Student: The target is the cell wall assembly/cell proliferation coordinating protein, a KNR4-like protein from Ruminococcus.

Target sequence: MEIFDRFEFAEPYRGEPIEDVGGVLLPEDYLAFMHEHDGGEGEVCGTYLVLFPLEDLKMVTDNYDAAELLPGCVIIGGDGGGELYGVDENGRYFNVPAMIDRKDITYLGDSFEAFIKNAAAMWEGDG

Starting minibinder sequence: SKLFKRLAKSFYLMAEDFLQSLDHQVKKGIADFERLKYYVRKRFGRVVDLAEEVGEADGGDGEQLEAIKRMKETQEYMLNLVLEEEKLMN

The predicted pose of the binder on its target:
């Protein structure tokens, strides 16, 4: 899938094995990507994507108060302009504004590939 | 209030992320300046507008008014930075 054509992939993950953040299991397809590329940022399908390094996920989730505001969720990235991306305890990917309100969650699918495609489709639909 | 403090905190977390990504985009020559201006004007503008609304509902506390002023100054700083980088590309 050529959607990562201007995306700068980070180096492979070299830290301790990680399966969860704060007890919330991370999806296997996301972890497979992150083990080859521990985050990165750039253009994906005409939108901007930031994926935070695995070592930063707990800090980012806590900084945005997501442990309180979105129980059972982990923040994994954003668009650089005030939208966040996350995963829930059921392996669903979602978008939420950085001013977090649970009612503003938009689910983006249950696979990493679907997440990327649906995040890009949100921008095309805002048109 | 708790809501106001959360809005202000979110604003600066967003600003930190924005400035880091702006720096990256400029250095890599991939900056989309229309999108970056949109982010500052609309996305950050919405947070400031919400902070003003919450501050008014809280009774116009002077500390909140000063915080709003600082957020507006930060928003203006970010927009000027985007415009300056856009100018350098020409």
């Amino acid at each position: 899938m050529e959607i990562f054509d201007r995306f700068e992939f980070a180096e492979p993950y070299r830290g301790e094995p990680i399966e969860d953040v704060g007890g919330v299991l991370l999806p296997e397809d996301y972890l497979a990507f992150m083990h080859e590329h521990d985050g990165g940022e750039g253009e994906v399908c005409g939108t901007y994507l930031v994926l935070f390094p695995l070592e930063d996920l707990k800090m980012v989730t806590d900084n945005y108060d997501a442990a309180e505001l979105l129980p059972g969720c982990v923040i994994i990235g954003g668009d650089g302009g005030g939208e966040l991306y996350g995963v829930d305890e059921n392996g669903r990917y979602f978008n939420v504004p950085a001013m977090i309100d649970r009612k503003d969650i938009t689910y983006l699918g249950d696979s990493f590939e679907a997440f990327i495609k649906n995040a890009a489709a949100m921008w095309e639909g805002d048109g | 209030s708790k809501l106001f403090k959360r809005l202000a905190k979110s604003f600066y977390l967003m600003a930190e992320d924005f400035l880091q990504s702006l720096d990256h985009q400029v250095k890599k020559g991939i900056a989309d300046f229309e999108r970056l201006k949109y982010y500052v004007r609309k996305r950050f503008g919405r947070v400031v507008d919400l902070a003003e609304e919450v501050g008014e509902a809280d009774g116009g506390d002077g500390e909140q008014l000063e915080a709003i002023k600082r957020m507006k100054e930060t928003q203006e700083y970010m927009l000027n930075l985007v415009l300056e980088e856009e100018k350098l590309m020409n």

Tutor: The structures and the changes in binding are all computed predictions, not measurements.

Student: Would the binder's V47M variant bind the target better or worse than the starting design?

Tutor: Far worse, by prediction. V47, on the binder's second helix, rests against the target's M99, and with methionine there the design has no reliable placement. A longer, more flexible side chain may fit this spot less well than compact valine. The start remains the running best.

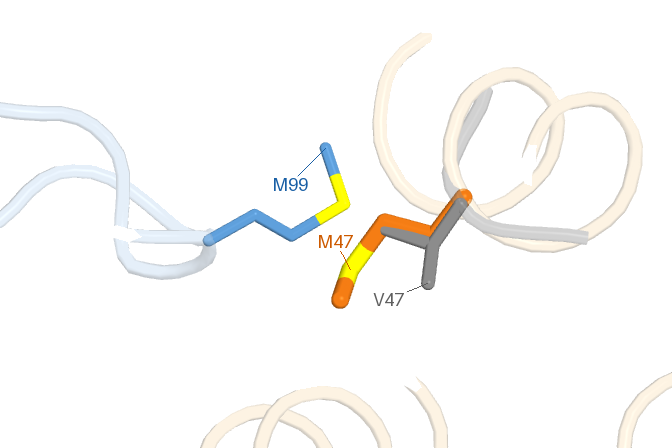
V47M overlaid on the earlier pose near target M99, with the old side chain gray, the new one orange and the target's residues blue. Here and below, any dashes link polar atoms that lie close in one sampled model; a bond that most other predictions lack is treated as absent in the text.

Student: Up, down, or flat: how does S10N with R43A affect binding?

Tutor: Sharply down in the model, with no convincing complex. Binder S10 only grazes target A98 and M99, whereas R43 forms a salt bridge with target D79, hydrogen-bonds to the G81 backbone and lies against E83. Losing a positive charge in that acidic patch is the likelier cause, though neither replacement is tested alone.

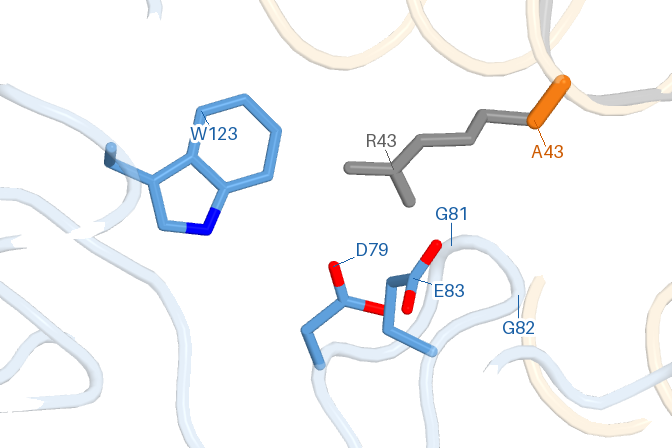
R43A on the earlier pose, near target D79, G81 and E83.

Student: What does R6Y do to the binder's affinity?

Tutor: It greatly lowers the predicted affinity. The binder's R6, on the first helix, leans on target L69, while the tyrosine design finds no dependable position. A rigid, neutral ring may be a poor substitute for flexible arginine beside an acidic surface.

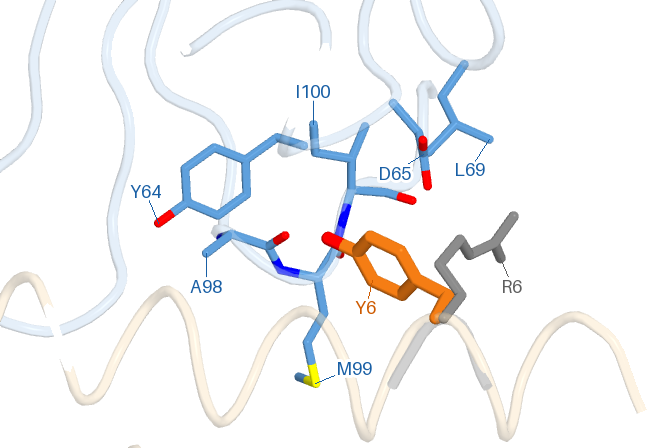
R6Y on the earlier pose, near target D65 and L69.

Student: Should R35K be considered a gain-of-binding variant?

Tutor: No, it is predicted to lose binding. R35, on the second helix, pairs with target E43 and hydrogen-bonds to the G46 backbone. Lysine gives up both and lies against target W123, and binder Y39 loses its bond to the target's D79 backbone. New polar contacts from binder R6 and S21 do not compensate. Positive charge alone seems insufficient here.

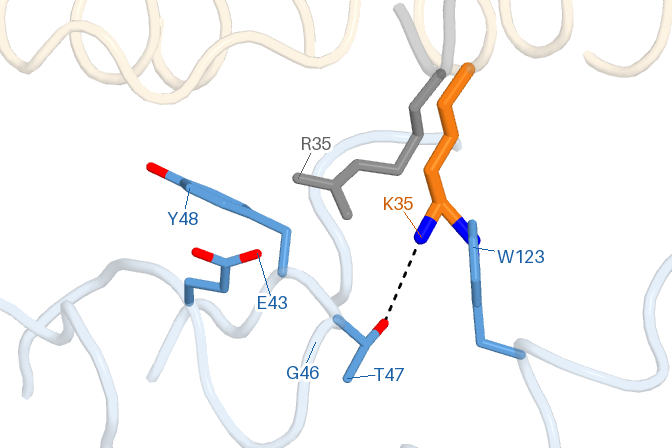
R35K with target E43, G46 and W123.

Student: How would you characterise the effect of V47W on binding?

Tutor: Unfavourable: modelled binding suffers. Tryptophan keeps valine's contact with target M99 and also reaches A98, so the contacts do not explain the loss. It does less harm than methionine, so the penalty does not simply follow size.

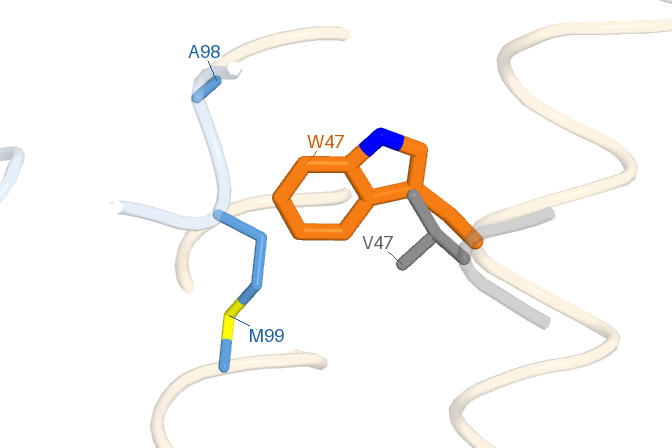
V47W with target A98 and M99.

Student: Would H24K with R35I bind better or worse than the running best?

Tutor: Far worse, the model suggests, and the binder's placement becomes uncertain. H24, on the first helix, sits against target E8 and E41, where lysine might seem welcome. Isoleucine, however, cannot reproduce R35's salt bridge to target E43. Either replacement could contribute.

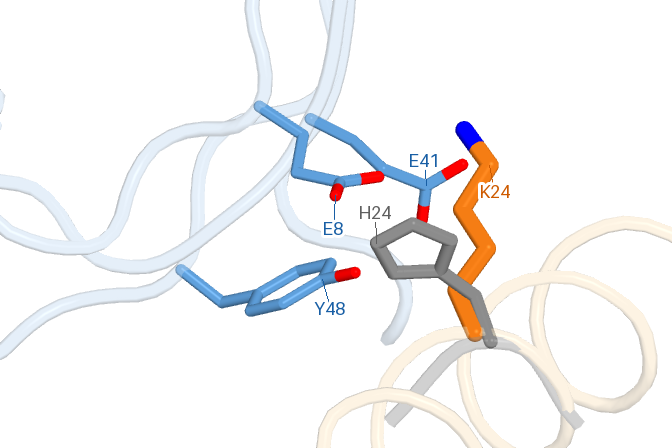
H24K on the earlier pose, near target E8, E41 and Y48.

Student: Does binding go up, down, or stay flat with L13H and R43Y?

Tutor: Predicted binding goes far down, with no trustworthy arrangement. L13, on the first helix, nestles against target N63 and Y64. Histidine makes that position more polar, while tyrosine removes the charge that R43 offers target D79. Both plausibly hurt.

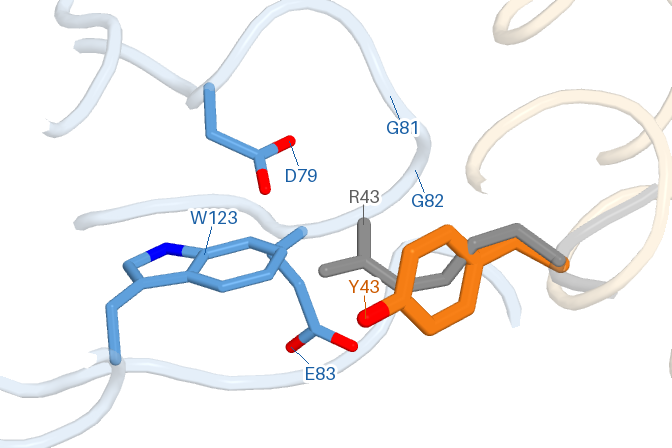
R43Y on the earlier pose, near target D79, G81 and E83.

Student: What do R6V and L13F do to affinity?

Tutor: They lower it steeply in the prediction, leaving no clear binding mode. Valine may be too short to reach target L69 as arginine does, and phenylalanine, though hydrophobic like leucine, may crowd target N63 and Y64.

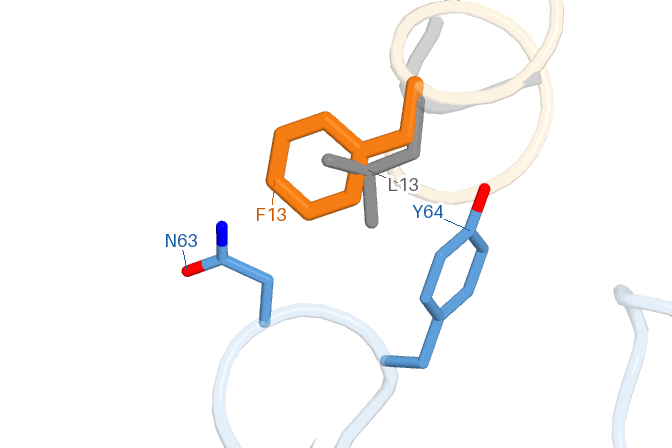
L13F on the earlier pose, near target N63 and Y64.

Student: Is M14T with K28Y a gain-of-binding design?

Tutor: No, it is expected to lose heavily, and its docking is unreliable. On the first helix, M14 covers target G82 and A98, and K28 forms a salt bridge with target E8. Threonine shortens the nonpolar reach and tyrosine removes the charge, but their shares of the loss are unknown.

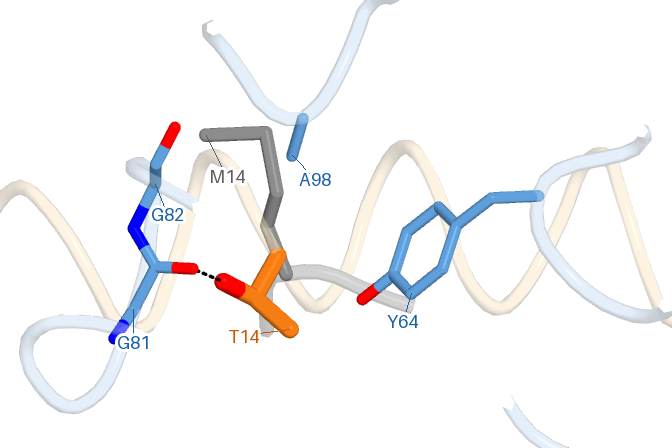
M14T with target Y64, G82 and A98.

Student: How would you describe the effect of G29Y?

Tutor: Very unfavourable: computed binding suffers, and no settled complex emerges. G29, in the loop after the binder's first helix, only brushes the target's R6, so lost contacts explain little. The turn may need glycine's backbone freedom or lack room for a ring.

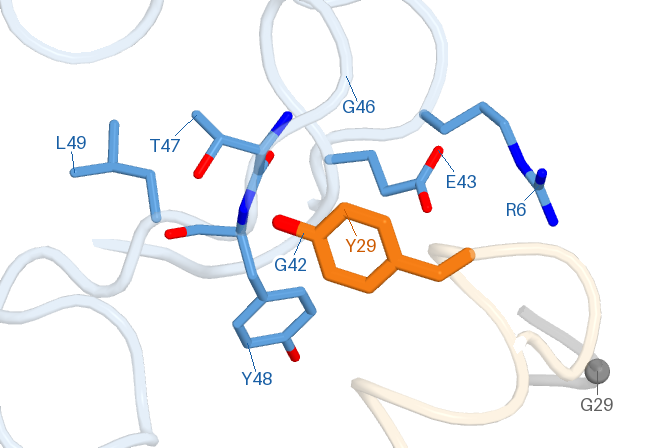
G29Y on the earlier pose, near target R6, G42 and E43.

Student: Would M14W with R43F bind better or worse than the running best?

Tutor: Far worse in the model, which cannot place the design with confidence. Tryptophan may be too broad for methionine's spot against target G82 and A98. Phenylalanine can supply neither R43's salt bridge to target D79 nor its hydrogen bond to G81.

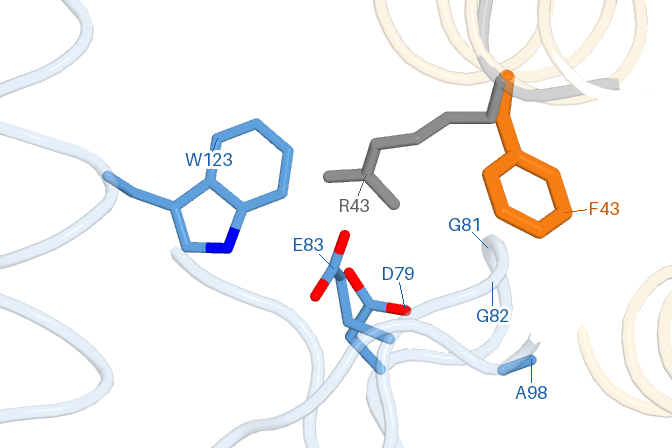
R43F on the earlier pose, near target D79, G81 and E83.

Student: Up, down, or flat for D17V with R43Y?

Tutor: Down by a wide predicted margin, without a credible bound structure. D17, on the first helix, hydrogen-bonds to target Y64, which valine's side chain cannot do, and R43's pairing with target D79 is again removed. Every design lacking R43 so far fares badly, though each carries a second replacement.

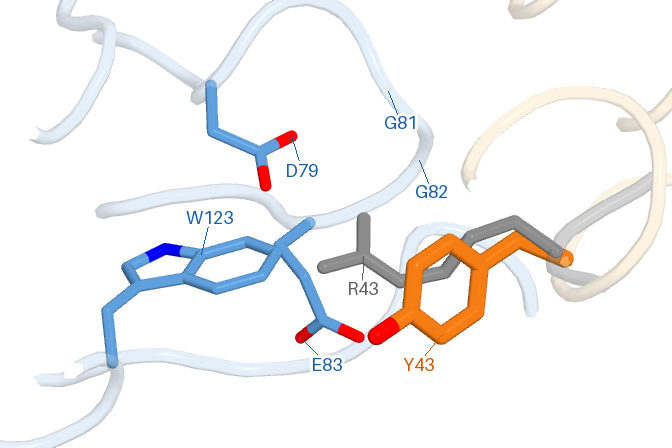
R43Y on the earlier pose, near target D79, E83 and W123.

Student: What do L7I and D17E do to affinity?

Tutor: They raise the predicted affinity. On the first helix, isoleucine keeps leucine's contact with target M99, while the longer glutamate trades the hydrogen bond to target Y64 for packing against F52. Binder Y39 also gains packing with target D79, and binder I30 loses touch with the target's R6. A subtly better fit is plausible, but neither replacement can take sole credit. Both carry forward in the new running best.

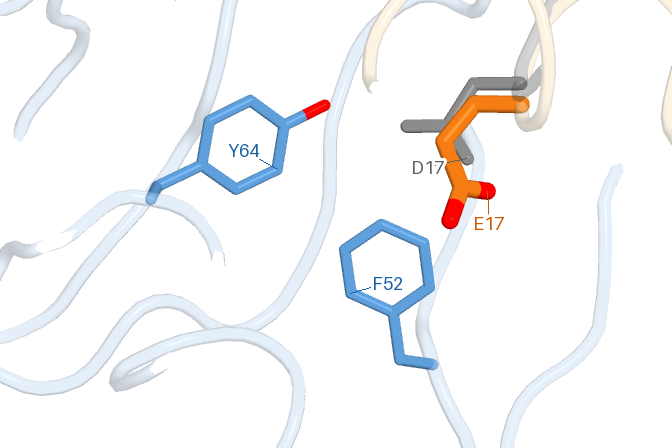
D17E with target F52 and Y64.

Student: Should R35E with Y38T count as a gain of binding?

Tutor: No, the model shows a large loss and no well-defined complex. In the running best, R35 pairs with target E43 and touches Y48 and W123, and its helix neighbour Y38 also meets W123. Glutamate probably repels E43, while threonine offers the tryptophan much less surface.

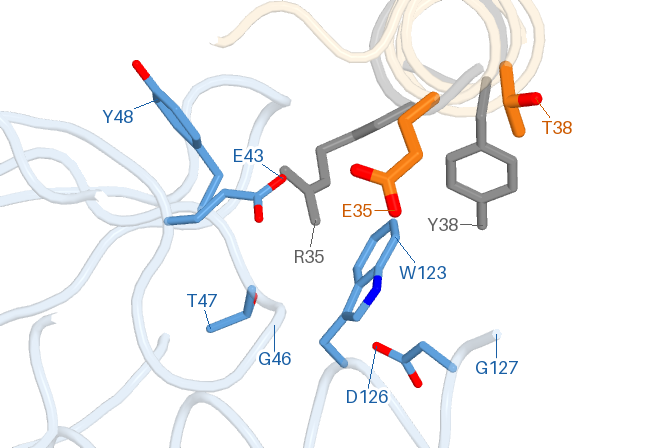
R35E and Y38T on the earlier pose, near target E43, Y48 and W123.

Student: How would you characterise K9A with L13A?

Tutor: Strongly unfavourable: predicted binding suffers and the placement is unresolved. Binder K9 forms a salt bridge with target D65 and hydrogen-bonds to the N63 backbone, while L13, a turn along the helix, covers N63 and Y64. Two alanines probably strip away most of the grip on this stretch.

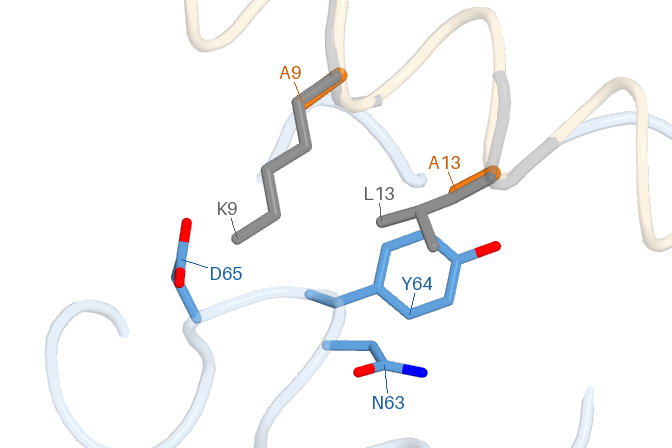
K9A and L13A on the earlier pose, near target N63, Y64 and D65.

Student: Would F18H with R35G bind better or worse than the running best?

Tutor: Far worse by prediction, with no assured way of docking. Binder F18 scarcely reaches target G80, so any role may lie within the binder itself. Glycine removes the side chain that engages target E43, Y48 and W123, and may also loosen the second helix.

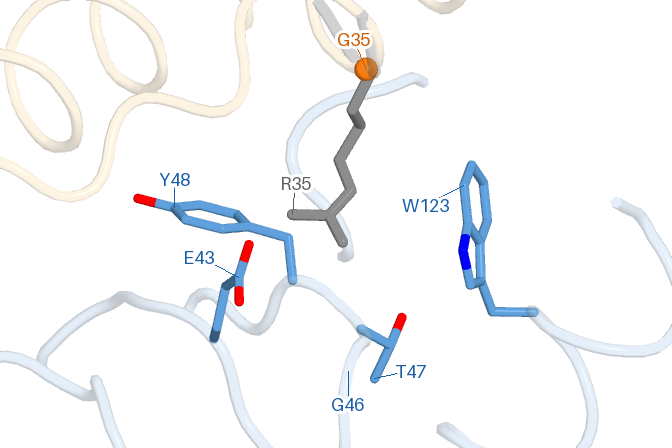
R35G on the earlier pose, near target E43, Y48 and W123.

Student: Up, down, or flat: how does R35Y affect binding?

Tutor: Far down in the model, and the bound position is doubtful. Tyrosine might look suited to target Y48 and W123, but it cannot form arginine's salt bridge with E43. Since lysine also falls short, the site seems to prefer arginine's combination of charge, reach and hydrogen bonding.

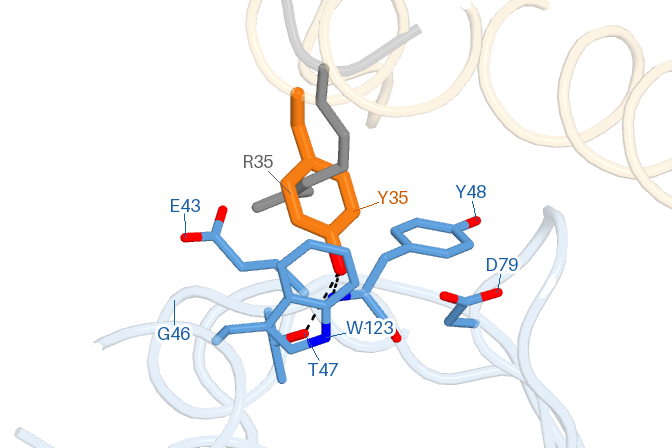
R35Y with target E43, Y48 and W123.

Student: What do R6L and L13V do to affinity?

Tutor: They lower the computed affinity greatly, and no firm placement remains. Binder R6 here touches target L69 and hydrogen-bonds to the I100 backbone, a bond leucine's side chain cannot make. Valine is shorter than L13 and less suited to a helix, so it may cover target N63 and Y64 poorly.

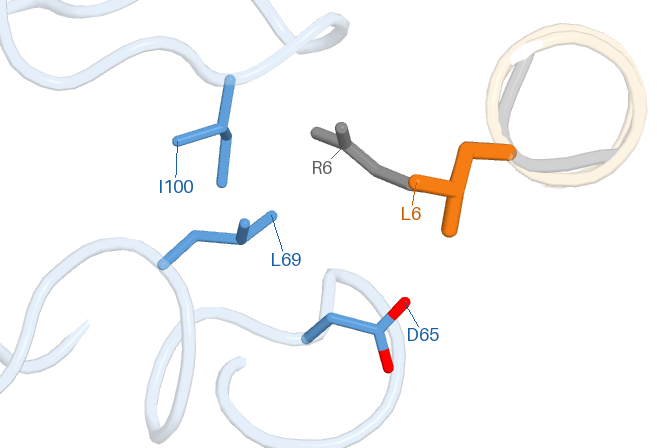
R6L on the earlier pose, near target D65, L69 and I100.

Student: Should Y39I be considered a gain-of-binding variant?

Tutor: Yes, it is predicted to gain binding and becomes the running best. Y39, on the second helix, hydrogen-bonds to the target's D79 backbone and lies against D79, G80, G81 and W123. Isoleucine keeps only the G81 contact. Elsewhere, binder S21 exchanges a hydrogen bond with target E41 for one to the G80 backbone and meets Y48, and binder R6 pairs with target E68. Binder S10 loses its packing with target M99, and binder D32 no longer sits near the like-charged target E43. A smaller side chain may let the helices settle better around this glycine-rich loop.

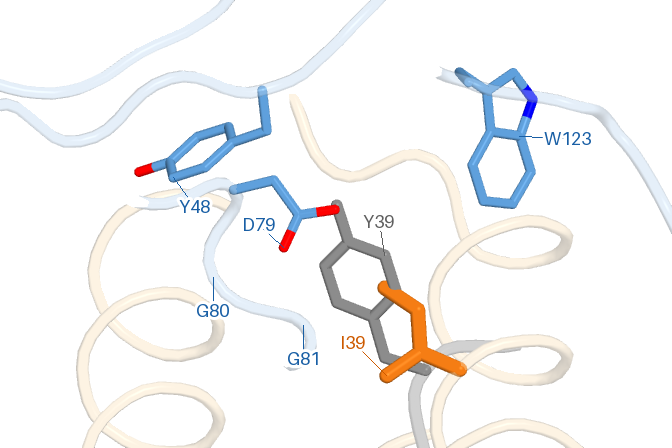
Y39I with target D79, G80, G81 and W123.

Student: Which design ranks best overall?

Tutor: The one carrying L7I, D17E and Y39I. It is predicted to bind far better than the start, with a confidently modelled interface.

Its sequence is: SKLFKRIAKSFYLMAEEFLQSLDHQVKKGIADFERLKYIVRKRFGRVVDLAEEVGEADGGDGEQLEAIKRMKETQEYMLNLVLEEEKLMN

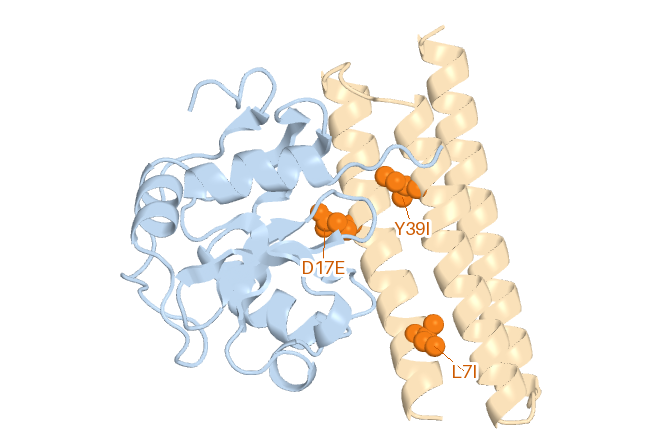
The whole final complex, with the target pale blue, the binder pale orange and the side chains of L7I, D17E and Y39I as orange spheres.

Student: What does this target want from a binder?

Tutor: The predictions favour positive side chains facing its acidic residues. In the best design, binder R35 and R43 both pair with target D79, binder R6 with target D65 and E68, and binder K9 with D65. Single replacements support arginine at 6 and 35, while the case for R43 and K9 rests on paired ones.

They also favour moderately sized nonpolar side chains: binder I7 and V47 against target M99, L13 against N63 and Y64, M14 against G82 and A98, and I39 against G81. The target's aromatic residues supply further support, with F52 meeting binder E17, Y48 meeting S21, H24 and Q25, and W123 meeting R35 and Y38.

They disfavour exchanging R35 even for lysine, putting tyrosine at binder position 6 or 29, and enlarging V47 to methionine or tryptophan. Designs that alter L13 or M14 also fare poorly, though always alongside another replacement. At 39 and 47, the predictions prefer a compact, branched side chain to an aromatic one that touches more of the target.